User: The target is a family I36 peptidase inhibitor from Actinomycetes, possibly a single domain of it, and the binder is a nanobody.

Target sequence: MASLAIPACASGWLCLWEDANGGGRRLIFQSEGWQSLVPYGFERKTSSWRNNQPCSDAAILGDGAGGVLNLGDCAYGASMGSWDNRAVDVGA

Starting nanobody: QVQLVESGGGLVQAGGSLRLSCAASGFTSDNVLMWWYRQAPGKEREWVAAIYILYGKRWYADSVKGRFTISRDNAKNTVYLQMNSLKPEDTAVYYCNVNIFDSSGLSTQYWGQGTQVTVSA

Folding the sequences together gives this model.
């Protein structure tokens, strides 16, 4: 079997994808701060992610109602369970 | 059970300062994100400041940057909001919120009951 492929996400960036397994449109974030996904047309679209920021630099998604998801550092989520298509904000 | 108790609100003149406290109990994890929100009469609740306890990472709304500072007491499960250079538009009920993360990154949120801050012109 060939090695498993993780979707490309440049070092120093947080990547969010519209579809599972790194599929569909991709948004990338490097800036500090809490930001809305609405200007990008990406609110409630995220179905997979890769946090390739420095390993001590957590990334958080928010649902706009006080709920948050910690994406973890140096990690990849191929699918999102109860958070599928839920995030409206991001903090990188 | 998790409890959040805000204190330190009151009446203050414009240009003055207040320090709000949020005493948290019922959990021992540092893998938590704590927020201050505020709600003025007739407006929607808005976030003001946040601290990710484990990493010490802090965020501020643009309307309070340079005036407000969020911090924690290392010996207690208490978060503070130092509010300087207060303006009448800072008048609101201030709420503490905590998000407690599990090992998969999912969170449970809890809210305090709020403390009133009134800034007179």

Where do they meet?

Reply: The site includes the target's strand residues Trp34, Ile60 and Val68 through Asn70, with loops around Asp57 and Gly66. Numbering is sequential along each chain, not an antibody scheme. All structures and effects here are computed predictions, not measurements. Each variant is compared with the reference, the best design so far.

User: What does changing the nanobody's leucine 33 to asparagine do?

Reply: It is predicted to destabilize the complex strongly. Leu33, in CDR1, rests against target Val68, and the variant has no reliable placement. A polar amide probably suits that hydrophobic surface poorly.

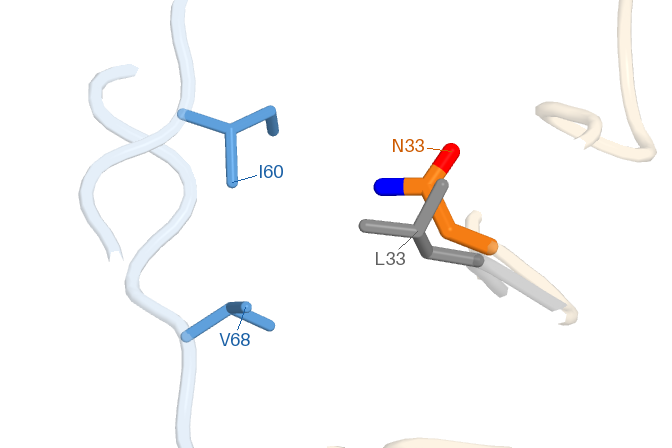
Leucine 33 to asparagine, overlaid on the reference pose, with the old side chain gray, the new one orange, and target Ile60 and Val68 blue. In every panel, a dashed line is a polar contact in that particular model; the discussion ignores those that don't recur across predictions.

User: And tryptophan 35 to alanine with tryptophan 59 to glutamine?

Reply: Predicted stability is essentially unchanged, so the reference stays. CDR1 position 35 loses target Trp34, while CDR2 position 59 trades packing on target Gly33 for glancing contacts with Trp34, Gly91 and Ala92. Binder Trp111 now reaches target Gly66, perhaps compensating.

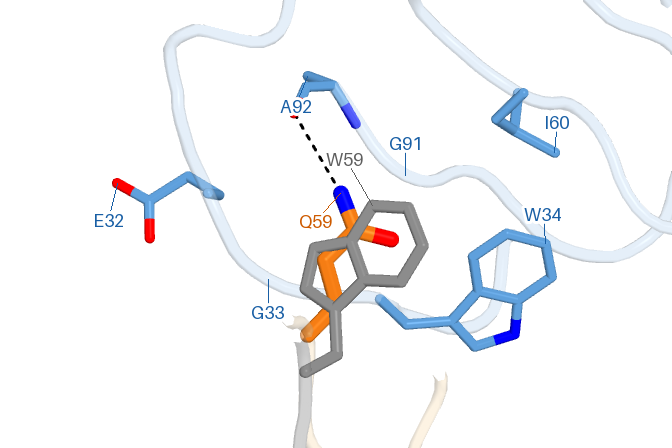
Tryptophan 59 to glutamine, with target Gly33, Trp34, Gly91 and Ala92.

User: Tyrosine 52 to aspartate?

Reply: This is predicted to destabilize the complex severely, leaving the binding position uncertain. Tyr52, in CDR2, lies against target Ile60 and Asn70 and hydrogen-bonds to the latter. Short, charged aspartate is unlikely to do both jobs.

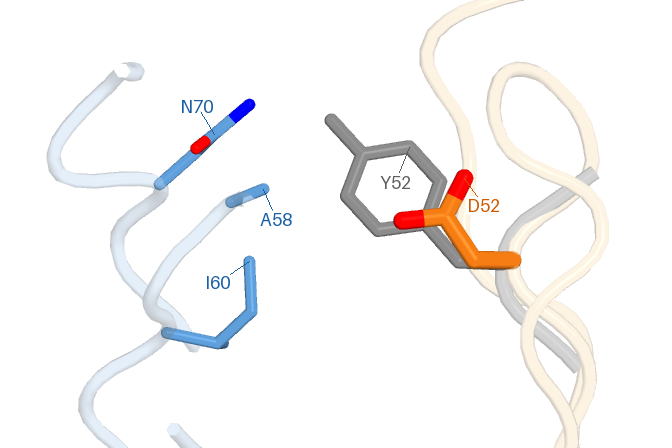
Tyrosine 52 to aspartate, overlaid on the reference pose, with target Ile60 and Asn70.

User: What about asparagine 99 to arginine?

Reply: The substitution is predicted to destabilize the complex. Asn99, in CDR3, hydrogen-bonds to the backbone of target Gly66 and touches Val68. Arginine yields no dependable arrangement and may be too long for this spot.

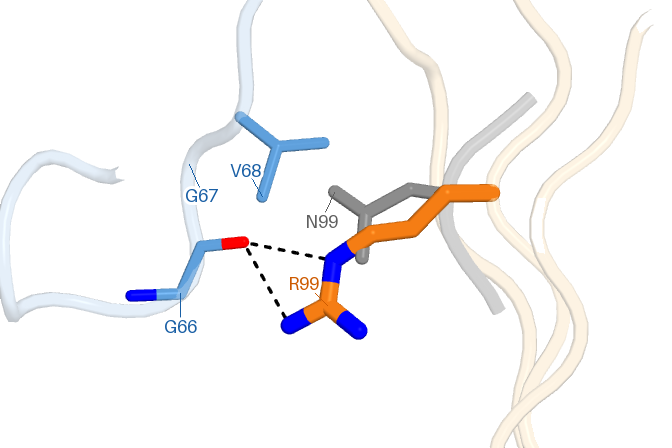
Asparagine 99 to arginine, with target Gly66 and Val68.

User: Tyrosine 55 to lysine together with glutamine 109 to proline?

Reply: The pair is predicted to stabilize the complex and becomes the reference. In CDR2, Lys55 exchanges tyrosine's packing on target Ser56 and Ala58 for a salt bridge with Asp73. In CDR3, Pro109 keeps contact with target Gly66 but loses glutamine's hydrogen bond to the Ala65 backbone. Binder Trp59 also gains target Ile60. Neither substitution can be credited alone.

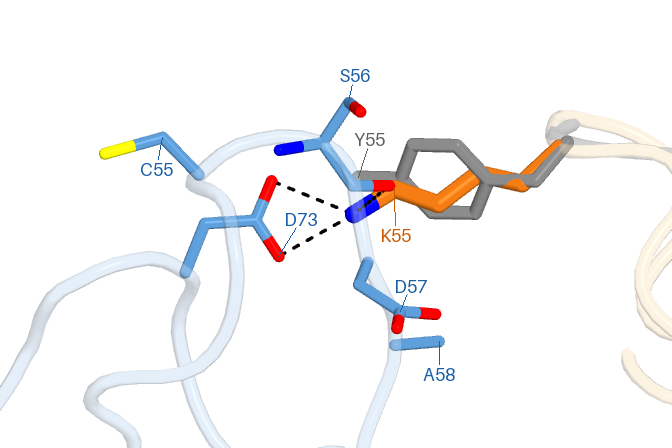
Tyrosine 55 to lysine, with target Ser56, Ala58 and Asp73.

User: Methionine 34 to tyrosine?

Reply: It is predicted to stabilize the complex and is carried forward. Neither side chain at this CDR1 position steadily touches the target, so the effect may be indirect. Binder Lys55 gains backbone hydrogen bonds to target Cys55 and Asp57, while binder Lys57 and Trp59 lose polar contacts.

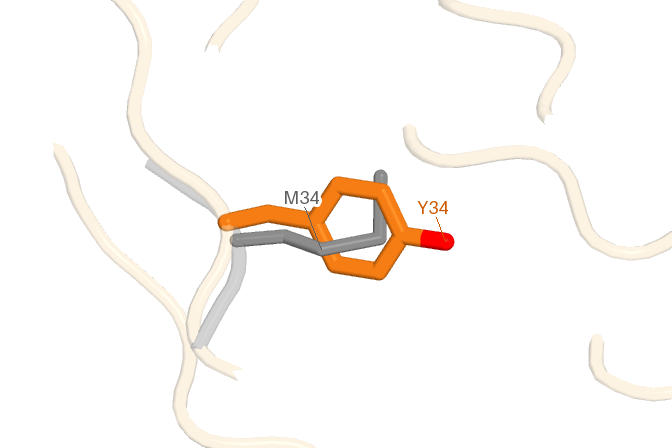
Methionine 34 to tyrosine, with no target residue close enough to show.

User: How does leucine 106 to aspartate fare?

Reply: This CDR3 change is predicted to destabilize the complex. Packing against target Leu69 gives way to a hydrogen bond with Trp83, and binder Lys55 loses its backbone bonds. The new bond apparently cannot repay those losses.

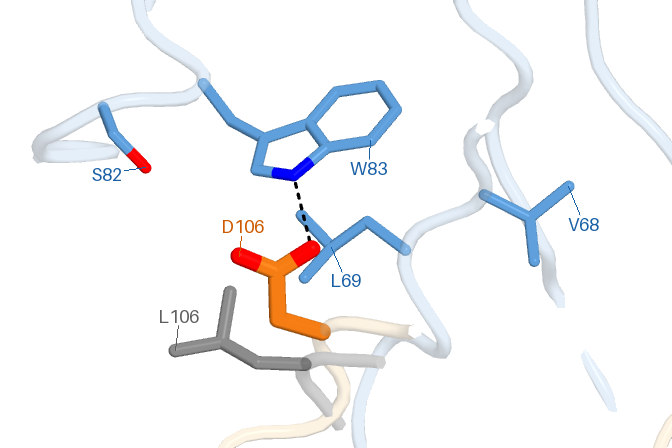
Leucine 106 to aspartate, with target Leu69 and Trp83.

User: Phenylalanine 101 to proline?

Reply: Proline is predicted to destabilize the complex greatly, and no trustworthy pose emerges. Phe101, in CDR3, covers target Ile60, Val68 and Asn70. Proline offers much less surface and may also distort the loop.

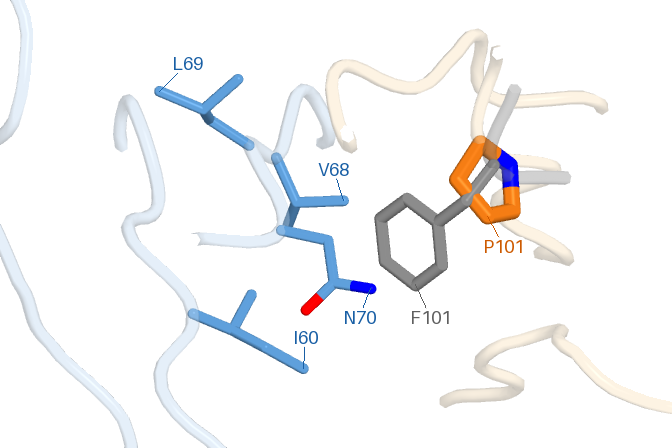
Phenylalanine 101 to proline, overlaid on the reference pose, with target Ile60, Val68 and Asn70.

User: Leucine 33 to phenylalanine?

Reply: This variant is predicted to stabilize the complex and becomes the reference. Phe33 keeps leucine's contacts with target Ile60 and Val68 and adds Trp34, while binder Trp35 and Tyr37 gain target Gly66. Given the asparagine result, this pocket seems to favor a large hydrophobic side chain.

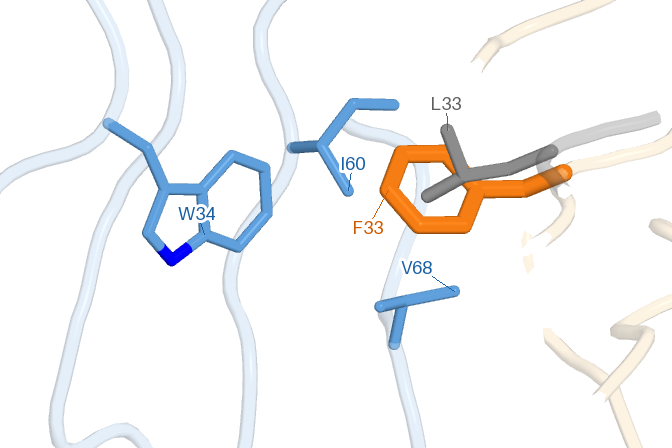
Leucine 33 to phenylalanine, with target Trp34, Ile60 and Val68.

User: What happens with glycine 105 to phenylalanine?

Reply: It is predicted to destabilize the complex. This CDR3 residue keeps its backbone hydrogen bond with target Asn70 and adds packing there, but binder Leu106 loses target Leu69, amid other shifts. The ring may displace its neighbor.

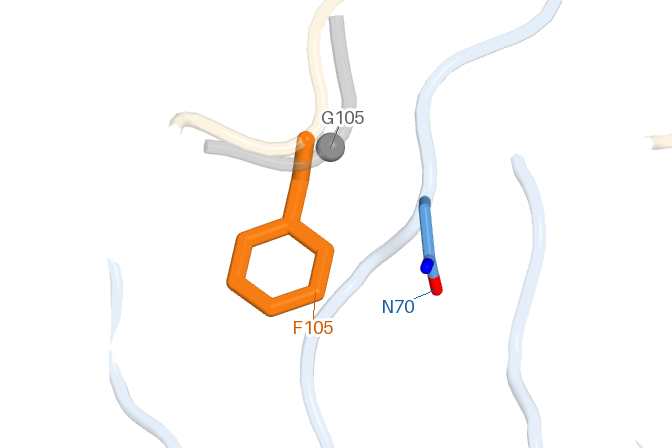
Glycine 105 to phenylalanine, with target Asn70.

User: Arginine 58 to isoleucine?

Reply: No appreciable change in stability is predicted, and the reference stays. Neither residue at this CDR2 position makes lasting target contact, and the losses at binder Lys55 and Trp59 appear to matter little.

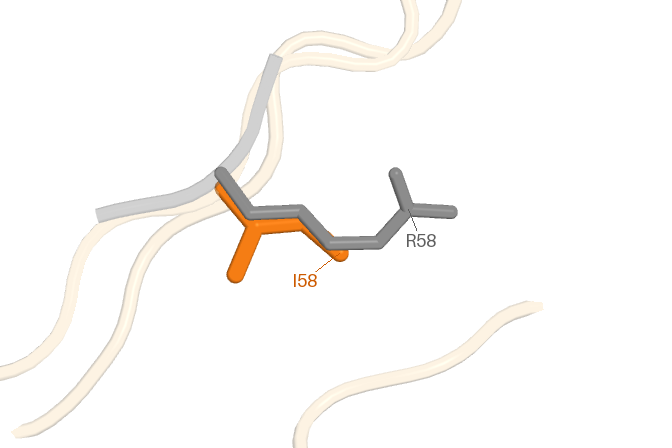
Arginine 58 to isoleucine, with no target residue close enough to show.

User: Phenylalanine 101 to threonine?

Reply: Threonine is predicted to destabilize the complex sharply. The reference's ring sits against target Val68 and Asn70, and without it the placement is unresolved. A small polar side chain probably cannot cover that surface.

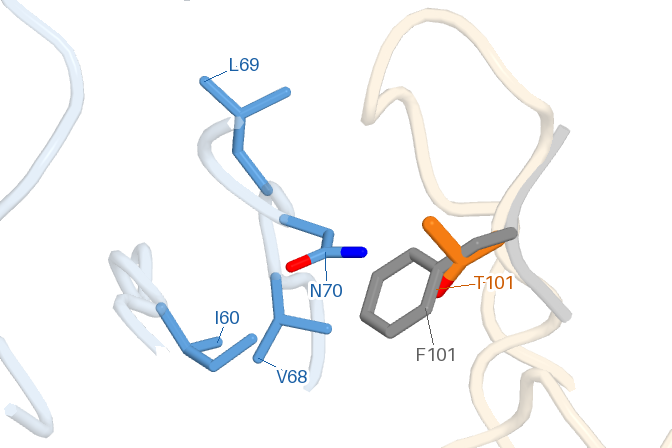
Phenylalanine 101 to threonine, overlaid on the reference pose, with target Val68 and Asn70.

User: And phenylalanine 101 to histidine?

Reply: Histidine is also predicted to destabilize the complex strongly, with no reliable pose. It is aromatic but smaller and more polar. Together, the variants here suggest that the surface around target Val68 needs both size and hydrophobicity.

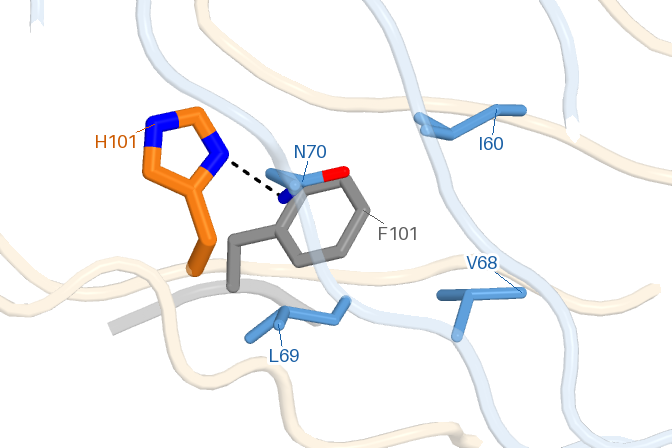
Phenylalanine 101 to histidine, with target Ile60, Val68 and Asn70.

User: Serine 107 to tryptophan?

Reply: The substitution is predicted to destabilize the complex markedly, leaving its geometry in doubt. Ser107, in CDR3, hydrogen-bonds to the backbone of target Val68. So close to that strand, an indole probably lacks room.

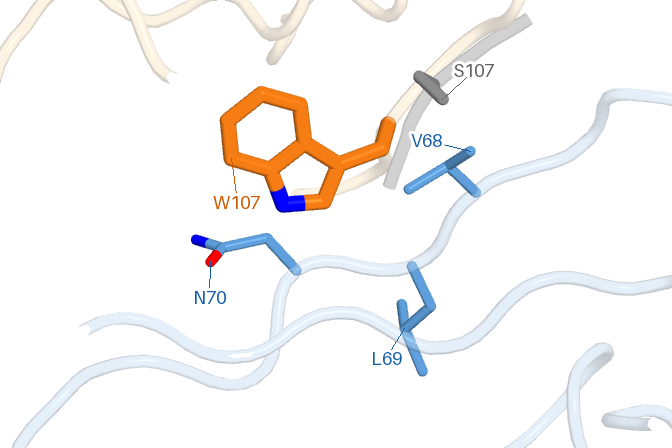
Serine 107 to tryptophan, with target Val68, Leu69 and Asn70.

User: Tryptophan 35 to phenylalanine with tyrosine 52 to phenylalanine?

Reply: Together they are predicted to destabilize the complex severely, and no convincing arrangement appears. Trp35 contacts target Trp34 and Val68 and hydrogen-bonds to the Gly66 backbone, while Tyr52 hydrogen-bonds to target Asn70. Phenylalanine can supply neither side-chain bond, though either loss, or both, could be responsible.

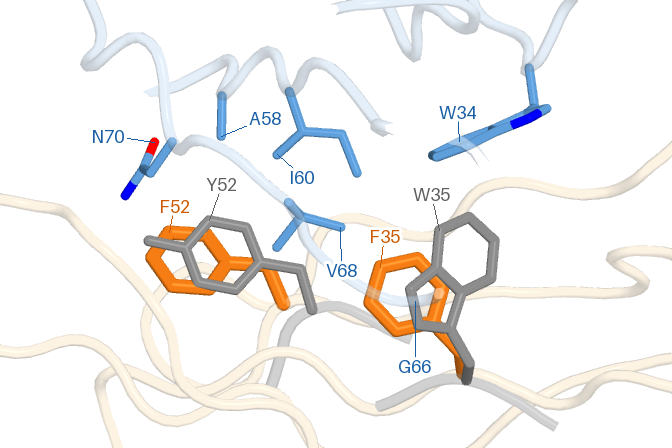
Tryptophan 35 and tyrosine 52 to phenylalanine, with target Trp34, Ile60, Gly66 and Asn70.

User: Proline 109 to aspartate?

Reply: Aspartate is predicted to destabilize the complex greatly, with the pose undetermined. Pro109 nestles against target Gly66 and Gly67. Since glutamine also fits here, charge may be the problem, as those glycines offer nothing to balance it.

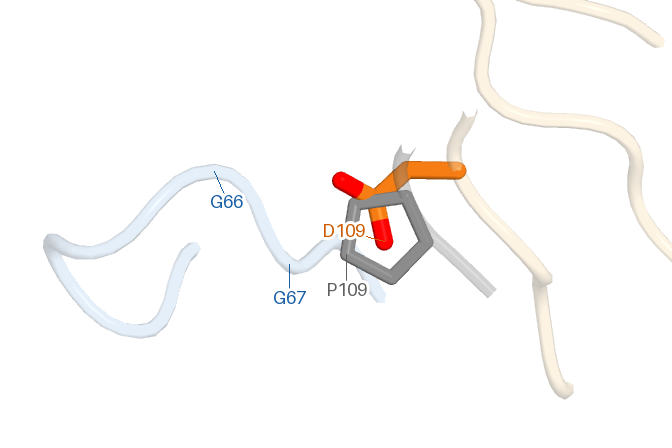
Proline 109 to aspartate, with target Gly66 and Gly67.

User: Asparagine 97 to aspartate?

Reply: This is predicted to destabilize the complex. The CDR3 residue still touches target Gly66 but loses its hydrogen bond to that backbone, probably because aspartate lacks the amide's donor. Binder Lys55 and Trp59 also lose contacts.

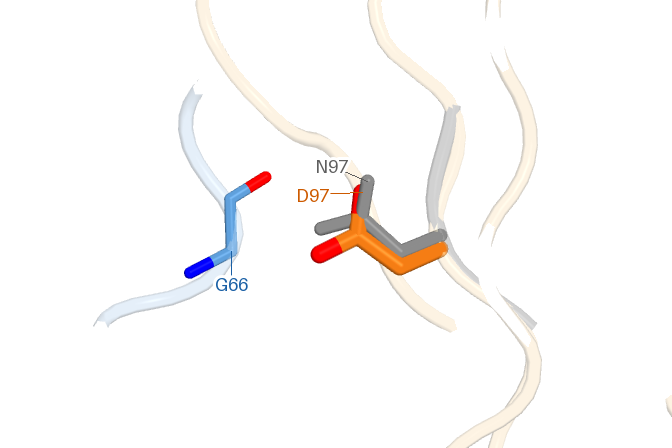
Asparagine 97 to aspartate, with target Gly66.

User: Glycine 56 to asparagine?

Reply: The change is predicted to stabilize the complex and is kept. Neither residue at this CDR2 position holds a target contact, and binder Lys57 loses its backbone bond to target Ala92. The contacts do not explain the gain.

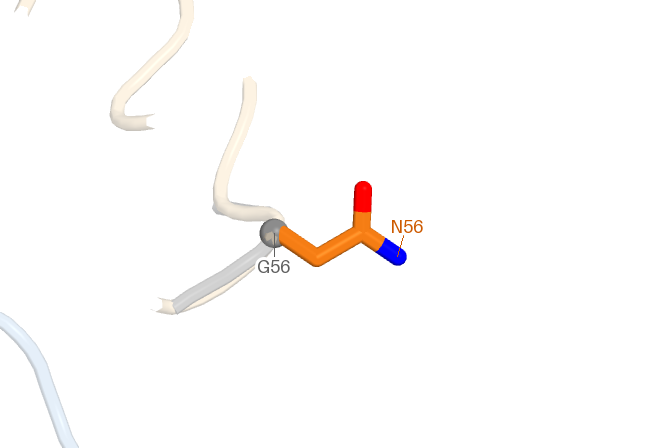
Glycine 56 to asparagine, with no target residue close enough to show.

User: Which design is best overall?

Reply: That latest variant, which carries Phe33, Tyr34, Lys55, Asn56 and Pro109. Its modelled interface is confident, and the substitutions together are predicted to stabilize the complex greatly relative to the start.

Final nanobody: QVQLVESGGGLVQAGGSLRLSCAASGFTSDNVFYWWYRQAPGKEREWVAAIYILKNKRWYADSVKGRFTISRDNAKNTVYLQMNSLKPEDTAVYYCNVNIFDSSGLSTPYWGQGTQVTVSA

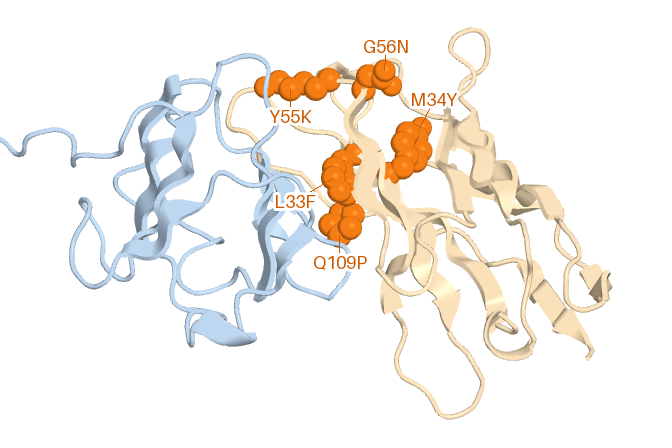
The whole final complex, with the target pale blue, the nanobody pale orange and the changed side chains as orange spheres.

User: What does this target want from a binder?

Reply: The predictions favor aromatic cover over the target's Trp34, Ile60 and Val68, supplied by binder Phe33, Tyr52 and Phe101, with Tyr52 also bonding to target Asn70 and Leu106 against target Leu69. Along the target backbone from Gly66 to Asn70, they favor compact hydrogen-bonding partners: binder Asn97, Asn99, Gly105 and Ser107. Binder Lys55 near target Asp73 and Pro109 against the glycine loop are favored as a pair, and Tyr34 and Asn56 appear to help without steady contact.

They disfavor smaller or more polar replacements at binder positions 33, 52 and 101, bulky side chains at 99, 105 and 107, aspartate at 97, 106 and 109, and removing the hydrogen-bonding groups of Trp35 and Tyr52 together.